# Substitutions in a nanobody against a bacterial RidA family protein

The nanobody covers a largely helical surface of its target, a bacterial RidA family protein, where glutamates and arginines lie near a loop bearing a proline and a lysine. Every structure and binding effect described here is predicted by computation, not measured.

Target: MSTIRHVHQIPGYPAPHSPYSHAVVANGFVFVSGQIPVRPGGGPTEVVGATMQEQTRQCLRNVQAILEAAGSSLDRVVKVTVLLARPELYREMNEAYAEFFPGPKPARAMARFGADIPGVQVAIEAVALAG

Starting nanobody: QVQLVESGGGSAQPGGSLRLSCAVSGSLDGLLSMGWFRQAPGKQRELVARISSRDGSTNYADSVKGRFTISRDNGWNTVYLQSNSLKPEDSAVYYCNVLLDDNSSFGLPEYWGQGTQVTVSS

Computed backbone of the complex, before any changes:
């Protein structure tokens, strides 16, 4: 029987007020909700960074923090989905992204980000092996 | 076909300096960035510094900010890492990295050197 654990409390991250968890742990995997480039405790109007590179780094730092709180790590990521509000800046996203995955790369999908969140150029979600 | 050859590694005392060089040859069509990564025994390879070919911006690992400086020549044939105020925790194999965009829809070609050892005495 598989158990499902919902991760709602992460140091430095407030519990979500919307209908989602920060992460869900099930069947040996951690599923991380899409991360926009805000600092922990910040709202959508507090976007970190003016460039795609800066925003990508913040998204991946947020993913890393959630994974570590769930007992996992970036080097255990098996799948990433990158959601681009500015798809023309794909190369800039890749510059920053490559900094976080210097070894074997996880599987990756890219899609257009359909939500209109002012200032947000990118969001990133991930799936990792649980610890 | 990009080839990378690191040099300038070696031993240093705490507080000392080393300048690493990476000679880059081959086609750099689509160049996005050049950088330095490092790997200590039993650790994962980690970013040290990167410099973007698109806008010249740099990014540094927090552990080296203010101590290390990445630079390159005008032709991108050599990338440098000036490593000052060295600490024993800086001991690692340092790898040069080149990141291209080859217009394949899914690949991001990376090229790595064979590495140069930096050892800072404890």
């Amino acid at each position: 029987m598989s158990t499902i654990r919902h991760v709602h409390q992460i140091p430095g991250y407030p519990a979500p007020h919307s209908p989602y968890s920060h992460a869900v742990v099930a069947n040996g995997f951690v599923f991380v909700s899409g991360q926009i480039p805000v600092r922990p405790g910040g709202g959508p109007t507090e976007v970190v960074g003016a460039t795609m590179q800066e925003q990508t780094r913040q998204c991946l730092r947020n993913v890393q923090a959630i994974l570590e709180a769930a007992g996992s790590s970036l080097d255990r990521v098996v799948k990433v989905t990158v959601l681009l509000a500015r798809p023309e800046l794909y190369r800039e996203m890749n510059e920053a992204y490559a900094e976080f995955f210097p070894g074997p790369k996880p599987a990756r999908a890219m899609a257009r980000f359909g939500a209109d969140i002012p200032g947000v150029q990118v969001a990133i979600e991930a799936v990792a092996l649980a610890g | 076909q990009v080839q990378l050859v690191e040099s300038g590694g070696g031993s240093a005392q705490p507080g000392g300096s080393l300048r690493l060089s990476c000679a880059v040859s081959g086609s750099l069509d689509g160049l996005l960035s050049m950088g330095w990564f490092r790997q200590a025994p039993g650790k994962q390879r980690e970013l040290v510094a990167r410099i973007s070919s698109r806008d010249g911006s740099t990014n540094y690992a927090d552990s080296v900010k203010g101590r290390f400086t990445i630079s390159r020549d005008n032709g991108w044939n050599t990338v440098y890492l000036q490593s000052n105020s060295l600490k024993p925790e800086d001991s690692a194999v340092y790898y040069c990295n080149v990141l291209l965009d080859d217009n394949s829809s899914f690949g991001l070609p990376e090229y790595w050197g064979q590495g140069t050892q930096v050892t800072v005495s404890s």

Numbering is sequential along each chain, not by an antibody scheme. The binder's three loops, CDR1 to CDR3, meet the target helix spanning Arg91 to Glu99, while its framework rests against target Pro102. Each mutant is made from, and compared with, the running best, initially this design.

## S53G and N59F

What do glycine and phenylalanine do in CDR2?

Prediction: Predicted affinity falls. Binder Asn59 touched target Arg57 and hydrogen-bonded to target Glu99, a bond phenylalanine cannot make. That loss may matter, but S53G accompanies it and the mutant cannot be placed reliably.

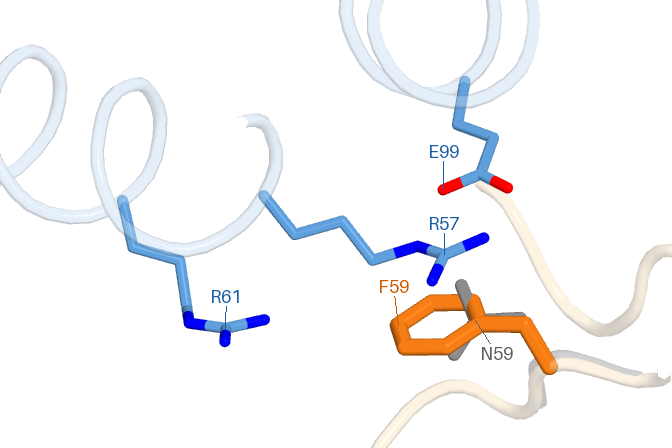
N59F, with the old side chain gray, the new one orange and target Arg57, Arg61 and Glu99 blue. Only one of the repeated predictions is pictured each time, with dashes for its possible hydrogen bonds; the description keeps to bonds found in a majority of the models.

## L32Y, S53N and R54D

How does a CDR1 tyrosine fare with asparagine and aspartate in CDR2?

Prediction: Predicted binding is weaker, with no dependable pose. Binder Leu32 lay against target Arg91 and Glu95, and binder Arg54 formed a salt bridge with target Glu92. Tyrosine might crowd its site, and aspartate might repel Glu92.

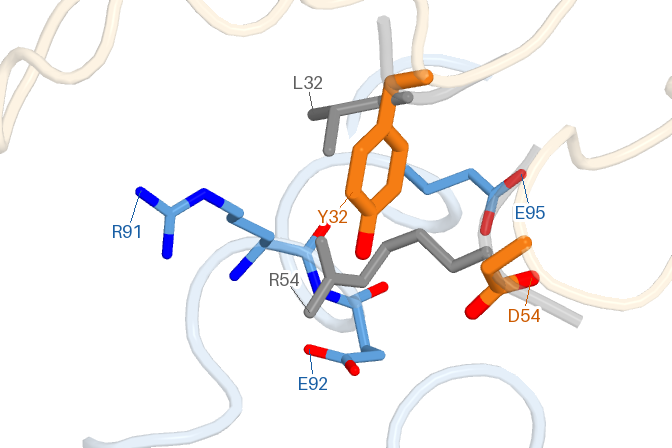
L32Y and R54D with target Arg91, Glu92 and Glu95.

## S33K, D101E and S105T

What if a CDR1 lysine joins two conservative CDR3 substitutions?

Prediction: The predicted effect is negative, and the placement uncertain. Lengthening binder Asp101 could strain its salt bridge with target Arg91, though the replaced serines also grazed the target.

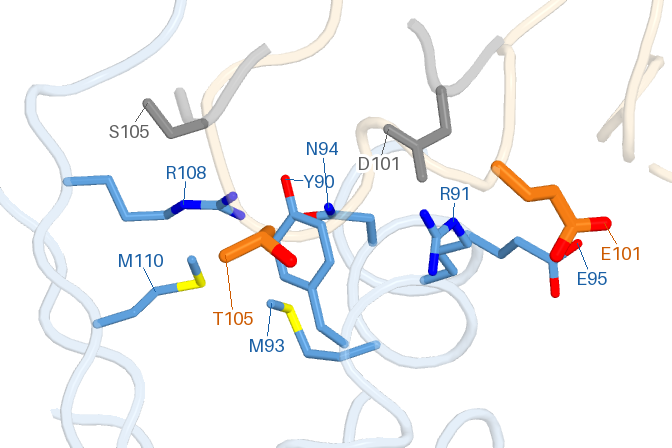
S105T and D101E, overlaid on the earlier pose, with target residues including Tyr90 and Arg91.

## F106Q and L108V

What happens when CDR3 sheds hydrophobic bulk?

Prediction: Predicted affinity rises, making this the running best. Binder Val108 touches target Asn94 as leucine did, and neither residue at binder position 106 holds a lasting contact. The contacts do not explain the gain.

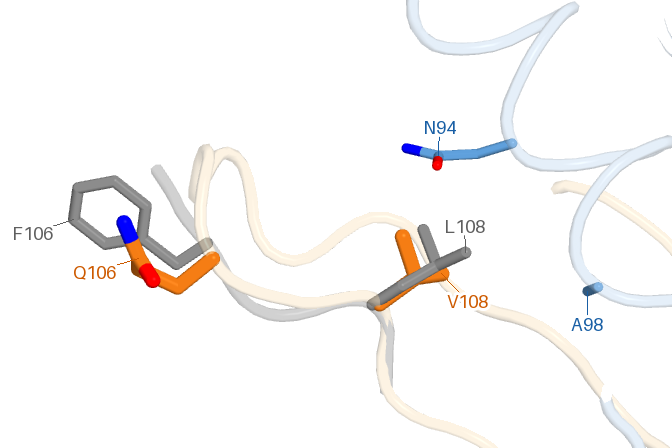
L108V and F106Q with target Asn94 and Ala98.

## S105K

How does a long, positive side chain suit binder position 105?

Prediction: Predicted binding is much stronger, and S105K is carried forward. The serine brushed target Tyr90, Arg108 and Met110, while the lysine has no stable partner here, so the cause is unclear.

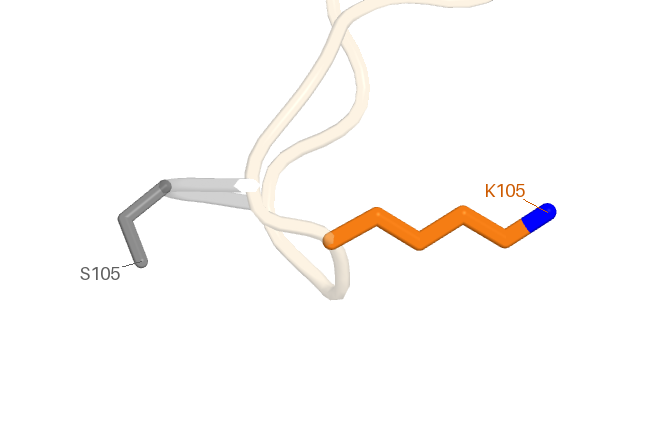
S105K, with the old binder overlaid on the new pose.

## L32V and R54K

What follows from two smaller side chains of similar chemistry?

Prediction: The pair is predicted to be harmful. Binder Val32 loses leucine's contact with target Arg91. Binder Arg54 now bridges target Glu92 and Glu95, whereas lysine reaches only Glu92. These losses may outweigh new contacts from binder Ser33 and Val108.

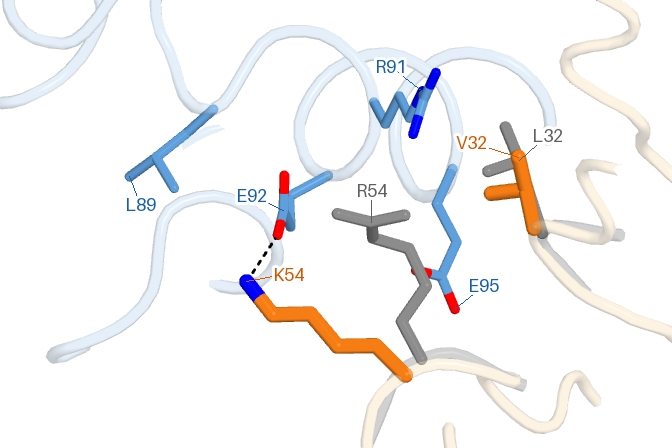
R54K and L32V with target Leu89, Arg91, Glu92 and Glu95.

## S53A and D102N

Does removing a hydroxyl and a negative charge matter?

Prediction: Predicted affinity falls. Neither binder position engages the target steadily before or after, leaving the decline unexplained.

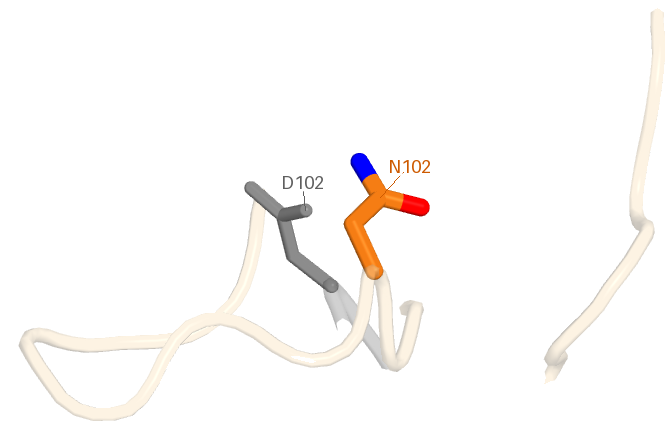
D102N in the binder.

## Q106V

How does valine compare with glutamine in CDR3?

Prediction: Its predicted effect is negative. Neither side chain holds on to the target, so the contacts offer no reason.

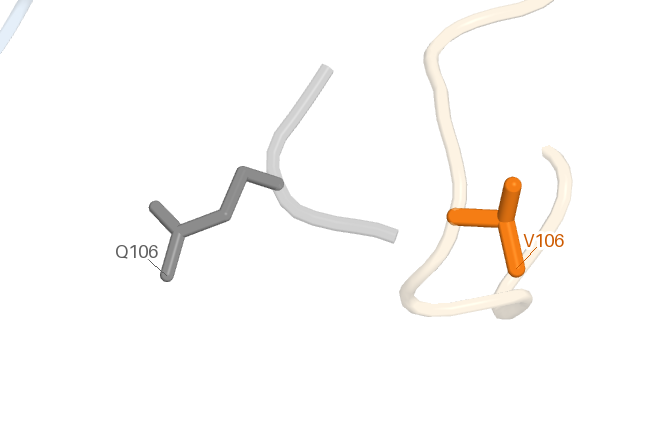
Q106V, with the old binder overlaid on the new pose.

## R50G and L99M

What comes of glycine in CDR2 and methionine in CDR3?

Prediction: Predicted affinity falls sharply, and no reliable complex emerges. Binder Arg50 formed a salt bridge with target Glu99, which glycine cannot replace. Binder Leu99 touched target Ala98, so either substitution could contribute.

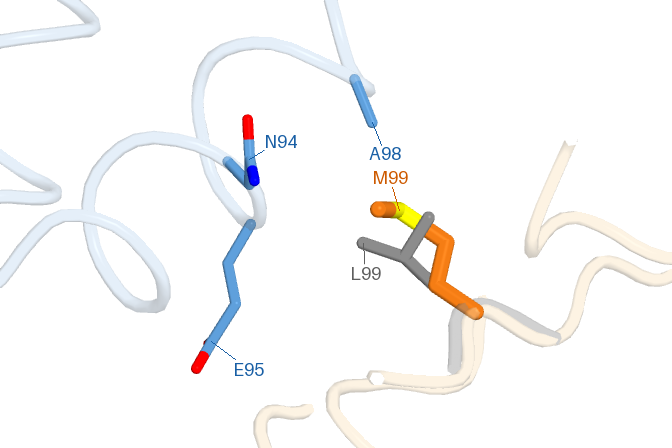
L99M, overlaid on the earlier pose, with target Asn94, Glu95 and Ala98.

## L32V, Q106V and P109L

What if two earlier substitutions return alongside leucine in place of a CDR3 proline?

Prediction: Predicted affinity rises greatly, and all three enter the running best. Binder Val106 now makes backbone hydrogen bonds to target Asn94 and Arg108 and nestles against the nonpolar target Met110. Binder Val32 retains leucine's partners. Binder Ser33 and Arg50 gain contact with target Glu95, while binder Leu99 eases away from target Ala98.

Binder Leu109 has no steady target contact, but removing proline may let CDR3 reshape. That could explain why Q106V fares differently here, though no mutant isolates P109L.

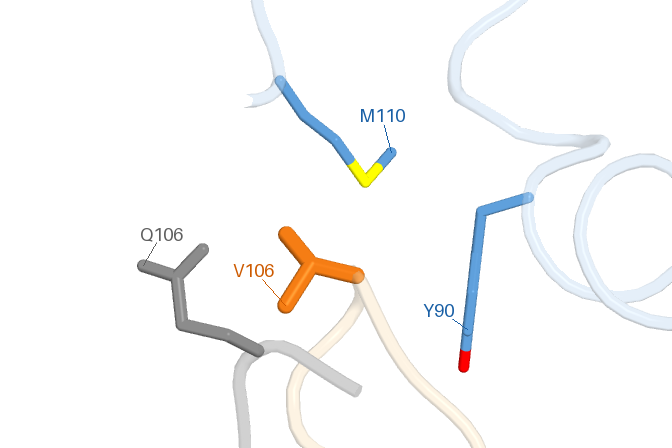
Q106V with target Tyr90 and Met110, the old binder overlaid on the new pose.

## G107I

What does a branched side chain do at binder position 107?

Prediction: It is predicted to be very harmful. Like glycine, isoleucine only skims target Tyr90, Asn94 and Arg108, but neighboring binder Val106 loses target Met110. Glycine's flexibility probably helps seat that valine.

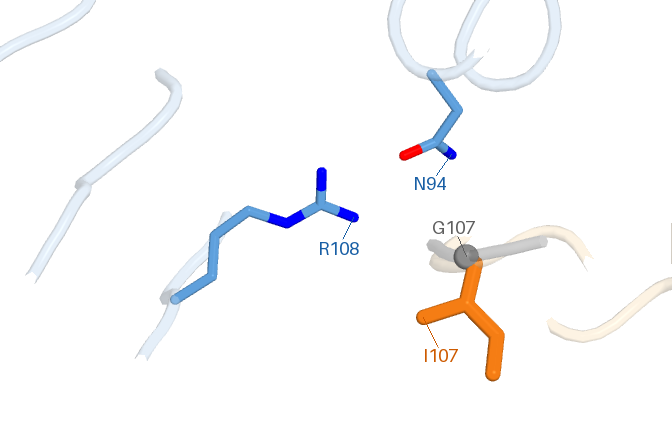
G107I with target Asn94 and Arg108.

## D101E, K105V and V106I

How does CDR3 respond when two side chains lengthen and another shortens?

Prediction: Predicted binding is much weaker. Binder Glu101 keeps the salt bridge with target Arg91, but loses aspartate's hydrogen bond to target Tyr90. Binder Lys105 leans on that tyrosine in the running best, and valine does not. Binder Ile106 loses the backbone bond to target Asn94. Any of these losses may contribute.

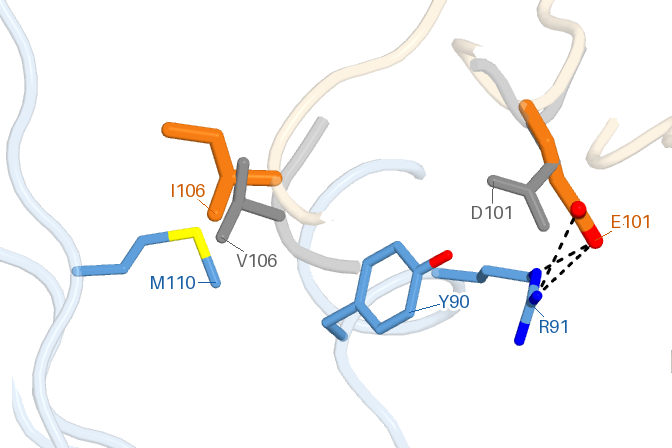
V106I and D101E with target Tyr90, Arg91 and Met110.

## S52H, N59Y and K105V

What about two rings in CDR2 and a valine in CDR3?

Prediction: The predicted effect is strongly negative, with no settled pose. Binder Ser52 and Asn59 hydrogen-bonded to target Glu95 and Glu99 respectively, and rings may not fit there. Shortening binder Lys105 may also cost its contact with target Tyr90.

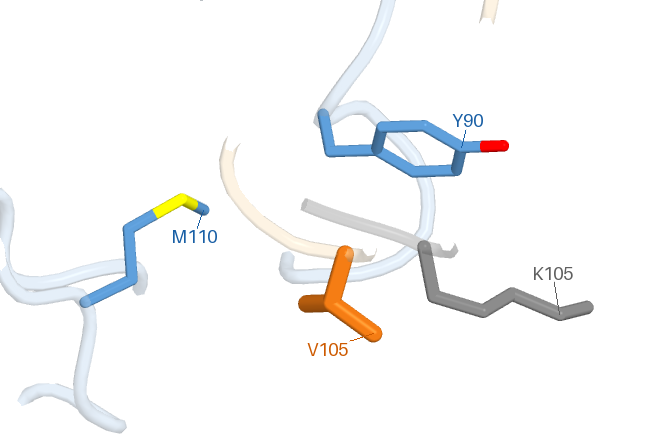
K105V, overlaid on the earlier pose, with target Tyr90 and Met110.

## L99R

How does arginine suit binder position 99?

Prediction: Predicted affinity falls steeply, and the binder's placement becomes uncertain. Leucine made only light contact with target Asn94, Glu95 and Ala98. Despite the nearby glutamate, there may be too little room for a long, charged side chain.

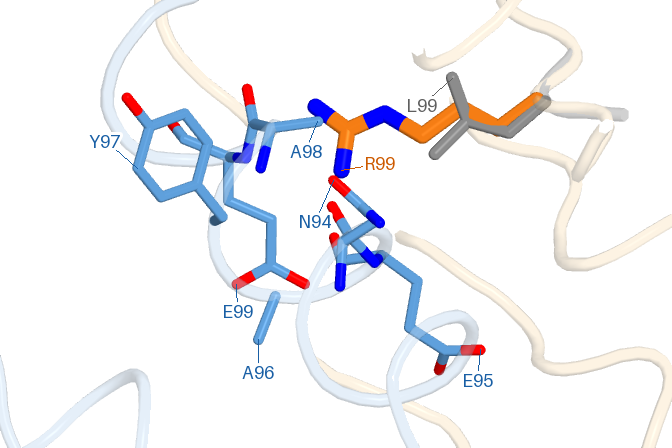
L99R, overlaid on the earlier pose, with target Asn94 through Glu99.

## S57L, L99Y and E110F

What results from introducing a leucine and two aromatic residues?

Prediction: The combination is predicted to be very harmful, and yields no trustworthy pose. Phenylalanine cannot keep binder Glu110's salt bridge with target Lys105, and tyrosine may crowd the target helix. Binder Ser57 had no lasting contact to lose.

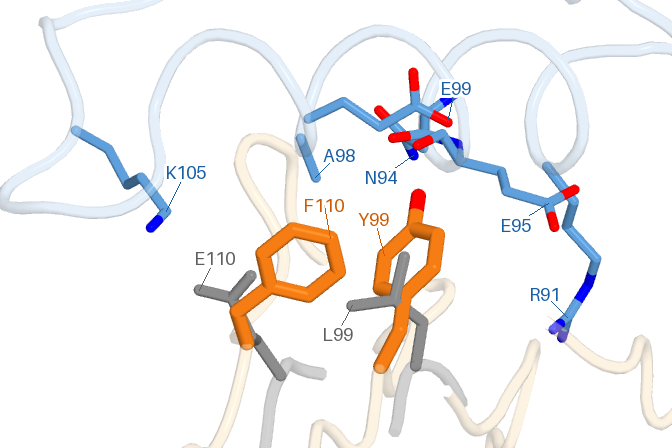
L99Y and E110F with target residues including Glu95, Ala98 and Lys105.

## V32R, S33E and K105I

What if CDR1 gains two charges while CDR3 loses one?

Prediction: Predicted binding is far weaker, and the complex is poorly defined. Binder Val32 touched target Arg91 and binder Ser33 touched target Glu95, so each new charge may meet a like one. Isoleucine may also forfeit lysine's contact with target Tyr90.

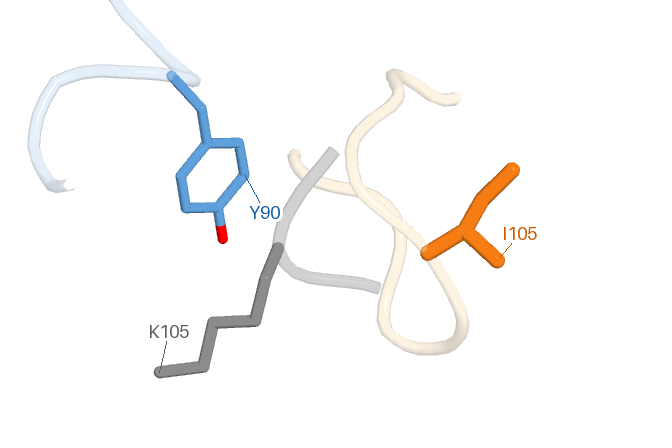
K105I, overlaid on the earlier pose, with target Tyr90.

## What this target wants from a binder

The best design overall carries L32V, S105K, F106V, L108V and P109L, and its predicted binding is much stronger than the starting design's, with a confidently modelled interface.

Final nanobody: QVQLVESGGGSAQPGGSLRLSCAVSGSLDGLVSMGWFRQAPGKQRELVARISSRDGSTNYADSVKGRFTISRDNGWNTVYLQSNSLKPEDSAVYYCNVLLDDNSKVGVLEYWGQGTQVTVSS

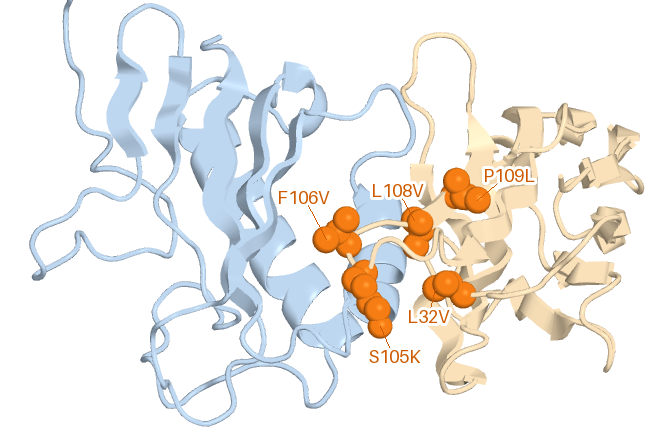
The final complex, with the target pale blue, the binder pale orange and side chains that differ from the start as orange spheres.

The predictions favor polar partners for the target's charges. Binder Arg50 and Asn59 meet target Glu99, binder Ser52 meets target Glu95, and binder Arg54 meets target Glu92. Binder Asp101 serves target Tyr90 and Arg91, while binder Glu110 pairs with target Lys105. Framework Phe37, Arg45 and Trp112 cover target Pro102, though no mutant tests them.

In the binder's CDR3, they favor lysine at 105, flexible glycine at 107 and, in the company of Val32 and Leu109, a compact Val106 that touches target Met110 and hydrogen-bonds through its backbone.

They disfavor arginine at binder position 99 and isoleucine at 107. Less certainly, because the substitutions come in groups, they argue against rings at binder positions 52 and 59, like charges facing the helix, and giving up established salt bridges.